# A nanobody against a rhodanese domain

A histidine stands in a loop just past an alanine-rich helix of the target, a rhodanese domain-containing protein from Alphaproteobacteria. Its ring can both pack and form hydrogen bonds, and the starting nanobody (VHH) engaged it in both ways. All structures and changes in binding described here were computed, and none was measured.

Target sequence: MAEMLTLAALAAHPERFHLIDVRDAEDYAAAHVTGAVHIPLADLEARRVDIPPGKTPVTICGKGGGRSAEGAGMLRKHDHPDALWLEGGTTGWLAQNP

Starting nanobody: QVQLVESGGGLVQAGGSLRLSCAASGFTSSIIEMGWYRQAPGKQRELVAAISDKGITAYADFVKGRFTISRGNAKNTVYLQMNSLSVEDTAVYYCATLGLPGPTSPFRVYWGQGTQVTVSS

The predicted pose of the binder on its target:
């Protein structure tokens, strides 16, 4: 799916998005996008209820696409038709926010 | 009805330049970002450049300073100036917007139909 959020849009409107890191716990603990909450991809469908209304959910993985695109797609099929995934992922964000 | 119209694609020799244009219509407010993506045959669509409504830009690593995104004088218009083109830049280039076009339209990414860029050696 090509429903992605860019780092520029995130930087311009951080308050608009609810950031969800879908990587494994070790990766999240090592480094993650500031403000991202952790819901591993395997748990995301069951934990949809933990995603608050009022902000656009954005799934995040290491480099974008892959797991994050899968997670956003699953959310769009259920309760979150506006869900996006972060282009560049955690790696891209860290490169701009060293 | 949301429409994005790309123009400016074509055939260019390696080392050359092209300027892509995109005009978005059907938006009354709430375009928070416009950008360019590309897709070469057999590859996934990838970000090239984007610019937010606050002027913040993002560029893919492969751009390496060769391309510049800018807003046009007309509302909801962006340009991509592409310099020092190489064969690897050959792709369909898509304009995209992120926004809420009106009260009955969802907040999401909206895509143009694409414009072909072909770089010959």
């Amino acid at each position: 799916m090509a429903e992605m959020l860019t780092l520029a849009a995130l930087a311009a409107h951080p308050e608009r998005f609810h950031l969800i890191d879908v990587r494994d716990a070790e990766d999240y603990a090592a480094a993650h996008v500031t403000g991202a909450v952790h819901i591993p991809l395997a748990d995301l469908e069951a934990r949809r209820v933990d995603i608050p209304p009022g902000k656009t959910p954005v799934t995040i993985c290491g480099k974008g696409g892959g797991r994050s695109a899968e997670g956003a797609g699953m959310l769009r099929k259920h309760d979150h038709p506006d869900a996006l995934w972060l282009e560049g992922g955690t790696t891209g964000w860290l490169a701009q926010n060293p | 009805q949301v429409q994005l119209v790309e123009s400016g694609g074509g055939l260019v020799q390696a080392g050359g330049s092209l300027r892509l244009s995109c005009a978005a219509s059907g938006f009354t407010s709430s375009i928070i970002e416009m950008g360019w993506y590309r897709q070469a045959p057999g590859k996934q669509r990838e970000l090239v450049a984007a610019i937010s409504d606050k002027g913040i830009t993002a560029y893919a690593d492969f751009v390496k300073g060769r391309f510049t995104i800018s807003r046009g004088n007309a509302k909801n218009t962006v340009y991509l100036q592409m310099n020092s083109l190489s064969v690897e830049d050959t792709a369909v280039y898509y304009c995209a917007t992120l926004g809420l076009p009106g009260p009955t339209s969802p907040f999401r990414v909206y895509w143009g139909q694409g414009t072909q860029v072909t770089v010959s050696s």

Residues are numbered sequentially along each chain, not by an antibody scheme, and the target's histidine is His13. Every replacement was made in the nanobody, and each mutant was compared with the working design, the best found up to that point.

## CDR1 and CDR2 at the histidine and the helix

The first mutant combined Ile32Gln in CDR1 with Thr57Leu in CDR2. Ile32 had rested against target His13, while Thr57 only grazed target Ala8. The mutant scored below the starting design and was dropped. Gln32 kept the histidine contact and reached target Arg16, and Leu57 remained peripheral. Either replacement could have caused the decline.

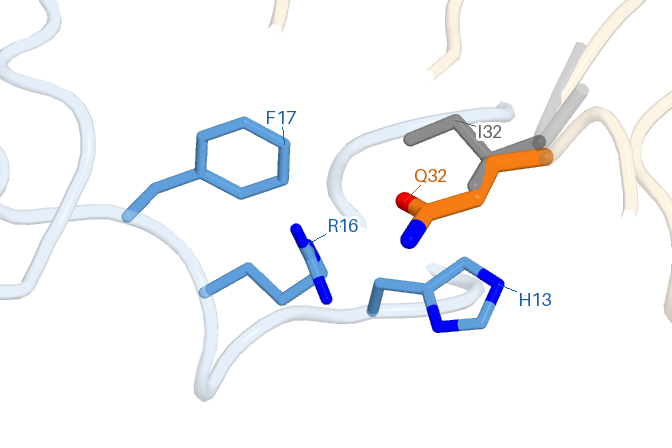
Ile32Gln beside target His13, Arg16 and Phe17, with the old side chain gray, the new one orange and target residues blue. These views use one predicted model apiece and draw its polar contacts as dashes; only those that persist from model to model count as bonds in the text.

Ser52Thr and Ile56Leu came next, both in CDR2. Ser52 had scarcely reached target Ala8 and Ala12, and Ile56 had covered those residues and Ala11. The pair was predicted to be helpful and entered the working design. Thr52 now packed against Ala8 and Ala12, while Leu56 kept Ala11 and Ala12. Alanines offer a shallow, nonpolar surface, and threonine's extra methyl group probably closed a gap above it.

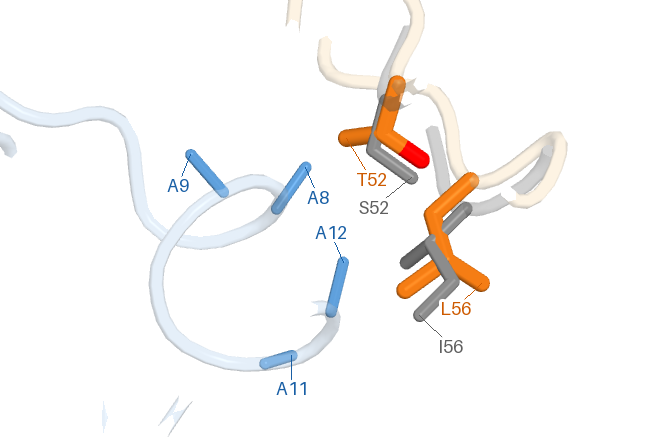
Ser52Thr and Ile56Leu with target Ala8, Ala9, Ala11 and Ala12.

Ile32Gln was then made alone, again replacing the isoleucine against target His13. It scored far below the working design and was rejected. Yet Gln32 still touched His13 and both packed against and hydrogen-bonded to target Arg16, so the contacts did not explain the loss. Stripping water from a polar amide may have cost more than the new bond returned.

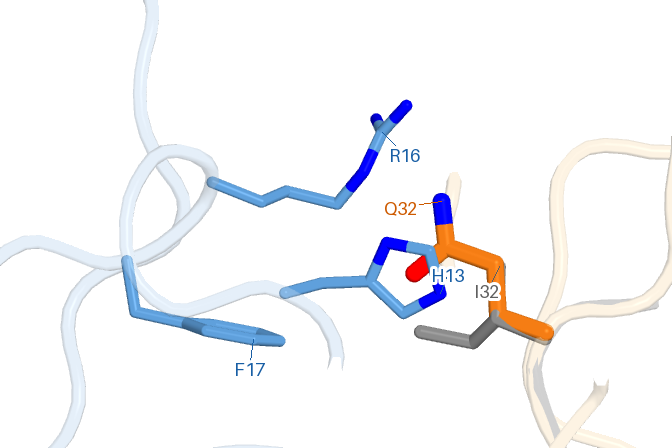
Ile32Gln with target His13, Arg16 and Phe17.

Thr52Met lengthened the side chain that lay on target Ala8 and Ala12. It was predicted to be very harmful, and threonine stayed. The complex could no longer be modelled reliably, possibly because methionine needed more room than the helix left it.

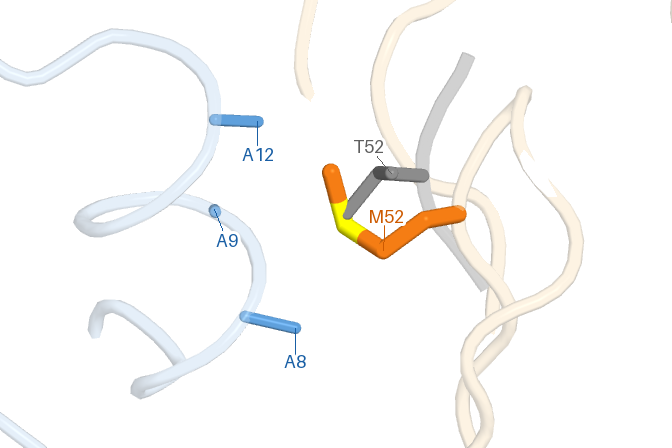
Thr52Met with target Ala8, Ala9 and Ala12.

## CDR2 and CDR3 across the helix and strands

Another mutant joined Thr52Ser to Phe107Arg and Val109Tyr in CDR3. Thr52 had contacted target Ala8 and Ala12, Phe107 target Arg16 and Phe17, and Val109 target Glu3. Far inferior by the score, it was discarded. Its position on the target was uncertain. A positive charge near Arg16 might have been repelled, but the effects of the three replacements could not be separated.

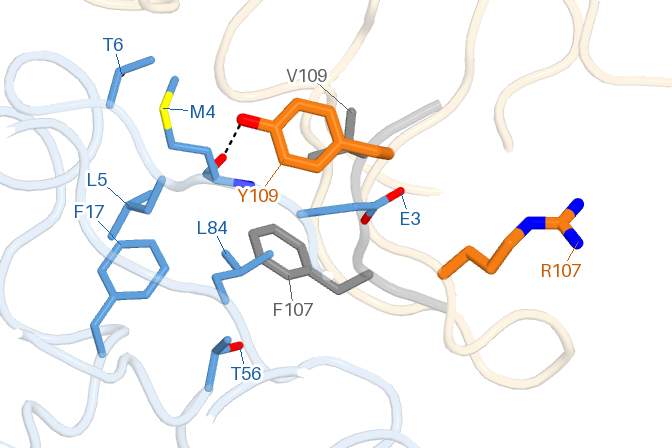
Phe107Arg and Val109Tyr with target Glu3, Met4, Leu5, Thr6, Phe17, Thr56 and Leu84.

Thr52Ser alone removed one methyl group from the residue facing target Ala8 and Ala12. This mutant scored far below the working design and was not kept. Serine hardly reached either alanine, and gains elsewhere, including a hydrogen bond from nanobody Glu33 to the backbone of target Ala9, did not compensate. The comparison isolated the methyl group, whose value probably lay in closer packing.

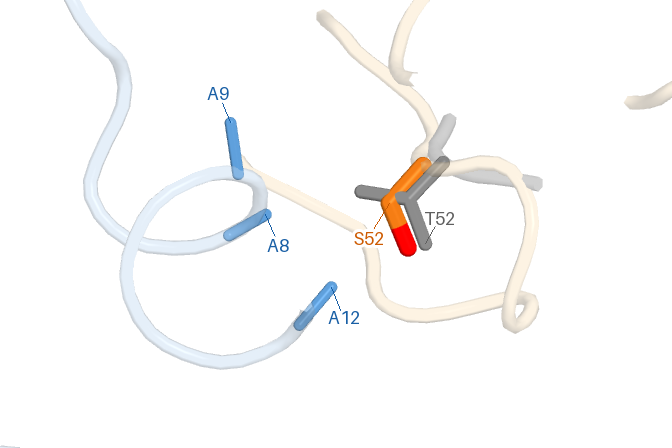
Thr52Ser with target Ala8, Ala9 and Ala12.

Phe107Leu put a smaller aliphatic side chain in place of the ring lying against target Arg16 and Phe17. The mutant was superior by the score and became the working design. Leu107 retained the Phe17 contact, and neighbouring Arg108 came to touch target Pro81. Leucine may have let CDR3 settle differently while preserving hydrophobic packing.

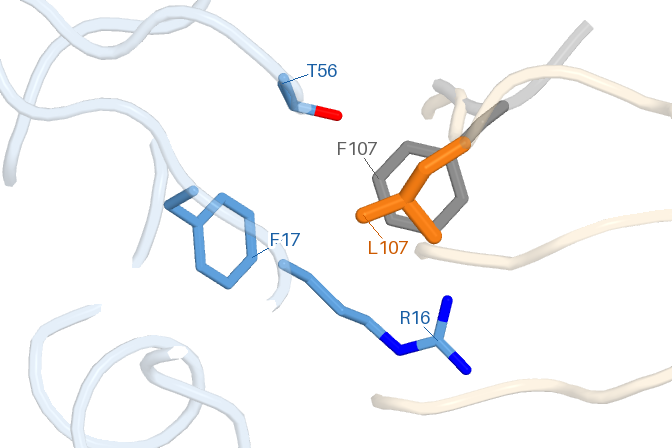
Phe107Leu with target Arg16, Phe17 and Thr56.

Gly99Ala, Leu100Pro and Val109Phe were introduced together in CDR3. Gly99 had made no lasting contact, Leu100 had brushed target Arg16, and Val109 had leaned on target Glu3. The mutant scored above the working design, and all three were carried forward. Phe109 lay against Leu84 in a target strand, a more natural partner for a hydrophobic group than glutamate. Ala99 and Pro100 added no contacts but may have stiffened the loop. Elsewhere, nanobody Ala58 and Pro106 gained contacts with target Thr6 and Lys55, respectively, while some others lapsed. No single replacement could be credited.

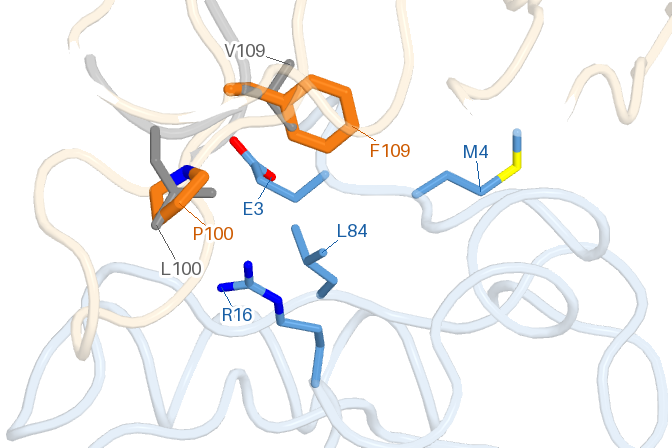
Val109Phe and Leu100Pro with target Glu3, Met4, Arg16 and Leu84.

In this new background, Thr52Ser again trimmed the side chain over target Ala8 and Ala12. It was predicted to be harmful, so Thr52 remained. Contact with both alanines became marginal, suggesting that the remodelled CDR3 had not removed the need for a close fit at the helix.

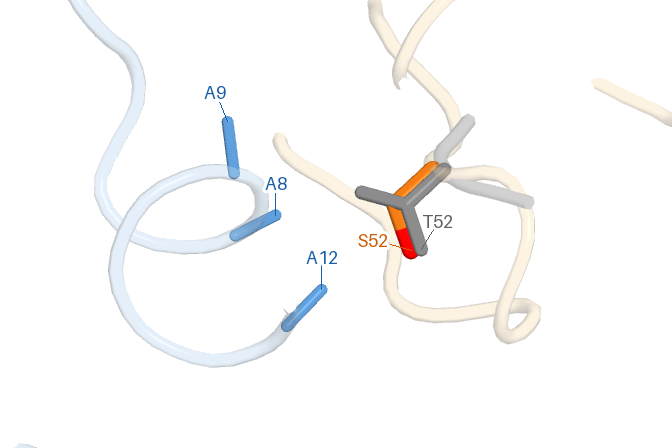
Thr52Ser beside target Ala8, Ala9 and Ala12.

Pro100Gln was paired with Leu107Val. Pro100 had only skimmed target Arg16, whereas Leu107 by now packed against target Arg16 and Phe17 and made a backbone hydrogen bond to target Thr56. The pair was predicted to be harmless but offered no advantage, and the working design stood. Gln100 hydrogen-bonded to Arg16, while Val107 lost that residue but kept Phe17 and the backbone bond. Gain and loss may have cancelled.

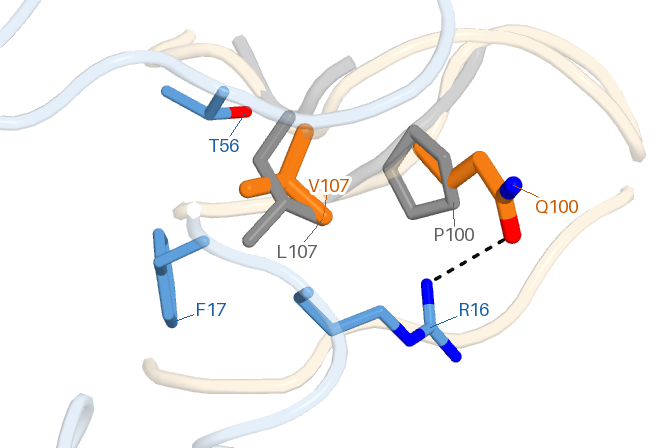
Leu107Val and Pro100Gln with target Arg16, Phe17 and Thr56.

Thr52Ser, Leu56Ile and Leu107Phe restored three starting residues. Thr52 and Leu56 had together covered target Ala8, Ala11 and Ala12, and Leu107 had engaged target Arg16, Phe17 and Thr56. The combination scored far below the working design and was set aside. Ile56 touched the same alanines as leucine, but Ser52 fell short of firm packing, and Phe107 lacked the backbone bond to Thr56. Given its record as a single replacement, serine probably accounted for part of the loss.

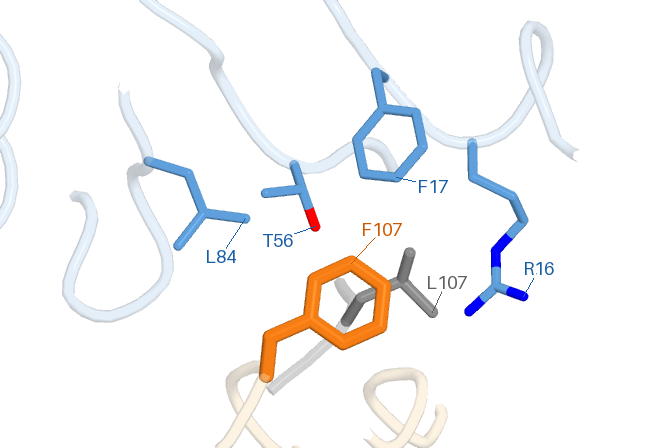
Leu107Phe with target Arg16, Phe17, Thr56 and Leu84.

## Along the target's loops

Ala58Val in CDR2 accompanied Thr104Ile and Ser105Gly in CDR3. Ala58 had sat against target Thr6, Thr104 had grazed target Gly54, and Ser105 had lightly touched target Arg16 and Gly54. The mutant was inferior by the score and went no further. Val58 added a contact with target Ala8, Ile104 found no steady partner, and Gly105 only brushed Arg16. These contacts gave no clear cause, although glycine could have loosened the loop.

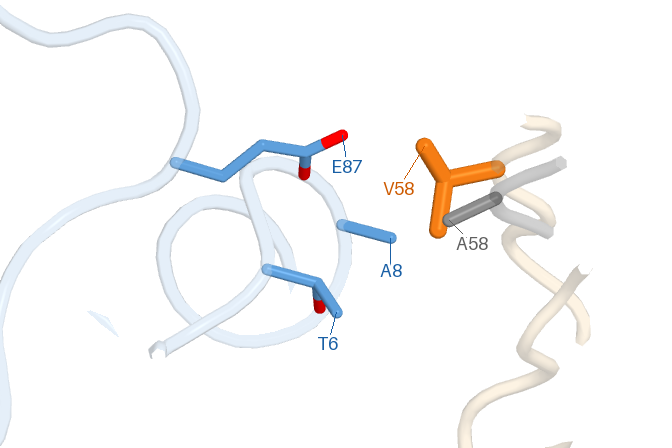
Ala58Val with target Thr6, Ala8 and Glu87.

Thr52Trp and Pro106Asp altered two separate patches. Thr52 had lain on target Ala8 and Ala12, and Pro106 among target Gly54, Lys55, Thr56 and Asp82. Together they were predicted to be very harmful, and neither was adopted. No dependable arrangement of the complex emerged. Tryptophan was plausibly too bulky for the helix surface, and aspartate may have been repelled by Asp82.

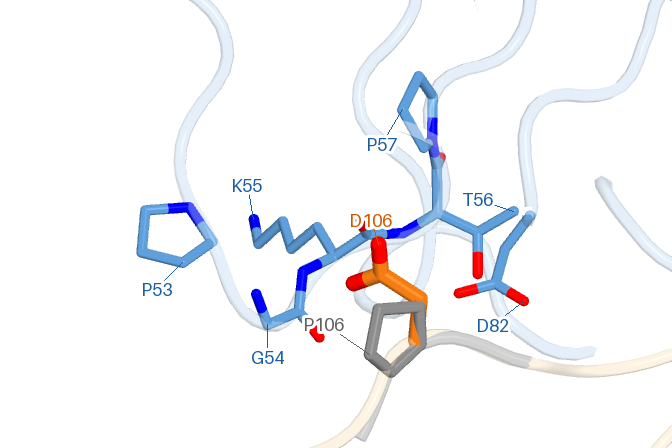
Pro106Asp, overlaid on the working design's pose, with target Pro53, Gly54, Lys55, Thr56, Pro57 and Asp82.

## Around target His13, Arg16 and Phe17

Ile32Val shortened the CDR1 side chain on target His13 by one carbon. It scored about level with the working design, which kept isoleucine. Val32 still packed against the histidine, so a smaller branched, nonpolar residue apparently sufficed where glutamine had not.

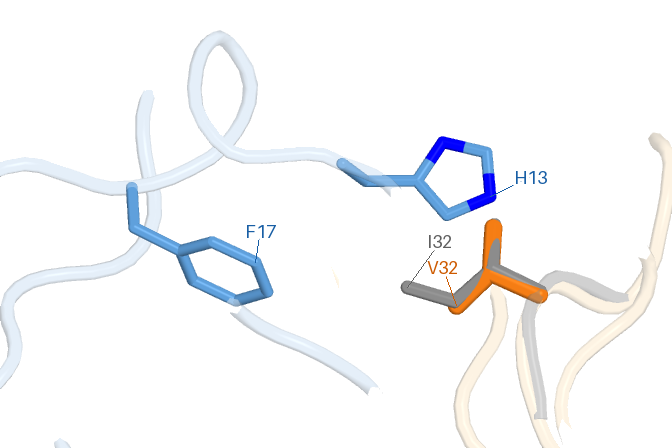
Ile32Val with target His13 and Phe17.

Pro100Ile was combined with Leu107Phe. Pro100 had been at the fringe of target Arg16, and Leu107 had contacted target Arg16 and Phe17 while its backbone bonded to target Thr56. This mutant was far inferior by the score and was rejected. Ile100 packed against Arg16 and Phe107 against all three residues, but the backbone bond disappeared, and nanobody Pro106 lost target Lys55 and Thr56. The replacements may have shifted CDR3 out of position.

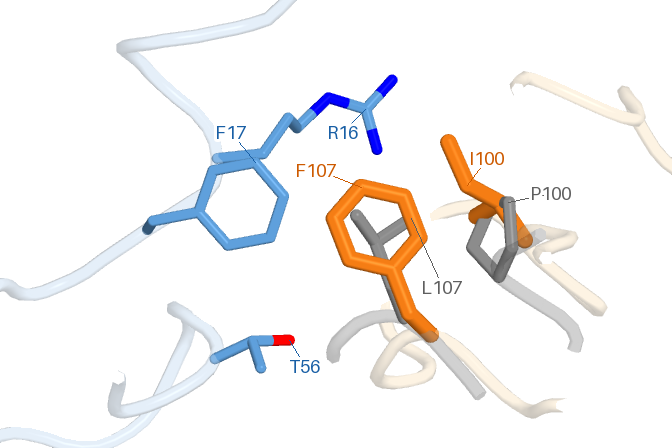
Leu107Phe and Pro100Ile with target Arg16, Phe17 and Thr56.

Leu107Phe was also paired with Thr104Leu. Leu107 had the same partners as before, and Thr104 had just reached target Gly54. The pair was predicted to be neutral, leaving the working design unchanged. Leu104 stayed marginal, while Phe107 preserved both the packing on target Arg16 and Phe17 and the backbone bond to target Thr56. The cost of phenylalanine thus seemed to depend on the rest of the loop.

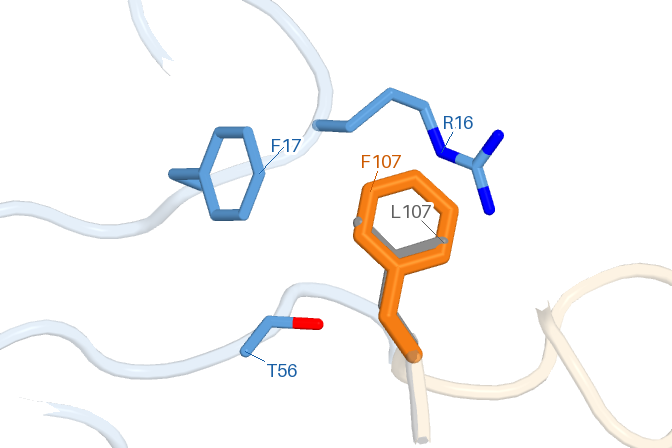
Leu107Phe with target Arg16, Phe17 and Thr56.

## The whole interface

The best design carried Ser52Thr, Ile56Leu, Gly99Ala, Leu100Pro, Phe107Leu and Val109Phe. It scored far above the starting nanobody, and its interface was predicted with confidence.

Final nanobody: QVQLVESGGGLVQAGGSLRLSCAASGFTSSIIEMGWYRQAPGKQRELVAAITDKGLTAYADFVKGRFTISRGNAKNTVYLQMNSLSVEDTAVYYCATLAPPGPTSPLRFYWGQGTQVTVSS

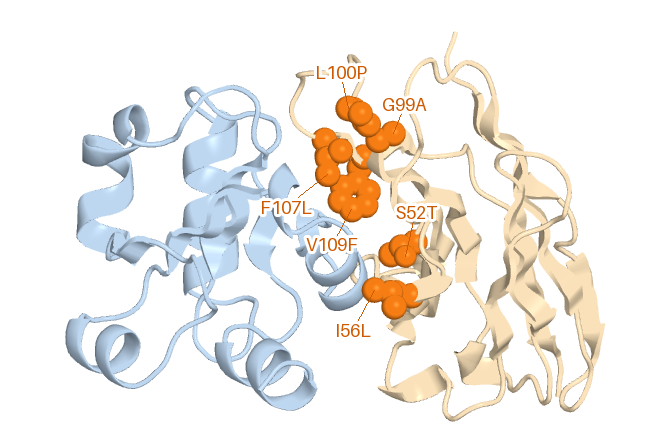
The final complex, with the target pale blue, the nanobody pale orange and side chains that differ from the start as orange spheres.

At the target's alanine-rich helix, the predictions favored compact, close-fitting side chains. The clearest case was threonine at nanobody position 52, where serine appeared too small and methionine too long. Leu56 covered the same surface, although its advantage over isoleucine was never isolated. Beside target His13, nanobody position 32 suited isoleucine or valine. Hydrogen bonds ran from nanobody Glu33 to target Thr6, from Asp53 to target His13 and from Lys54 to the backbone of target Ala12, but these positions were not varied.

In CDR3, the predictions favored a hydrophobic residue at position 107 against target Phe17, with leucine the best supported, in a loop that kept the backbone bond to target Thr56. The best design also set Pro106 against target Gly54 to Thr56, Phe109 on target Leu84, and Arg108 in a salt bridge with target Asp82, though none of these was tested alone.

The choices to avoid were serine or bulky residues at nanobody position 52 and glutamine at 32. Aspartate at 106 and arginine at 107 were also suspect, but appeared only in combinations. New contacts with target Arg16 did not accompany a better score in the mutants bearing Gln32, Gln100 or Ile100, so the predictions favored a close fit over simply adding contacts.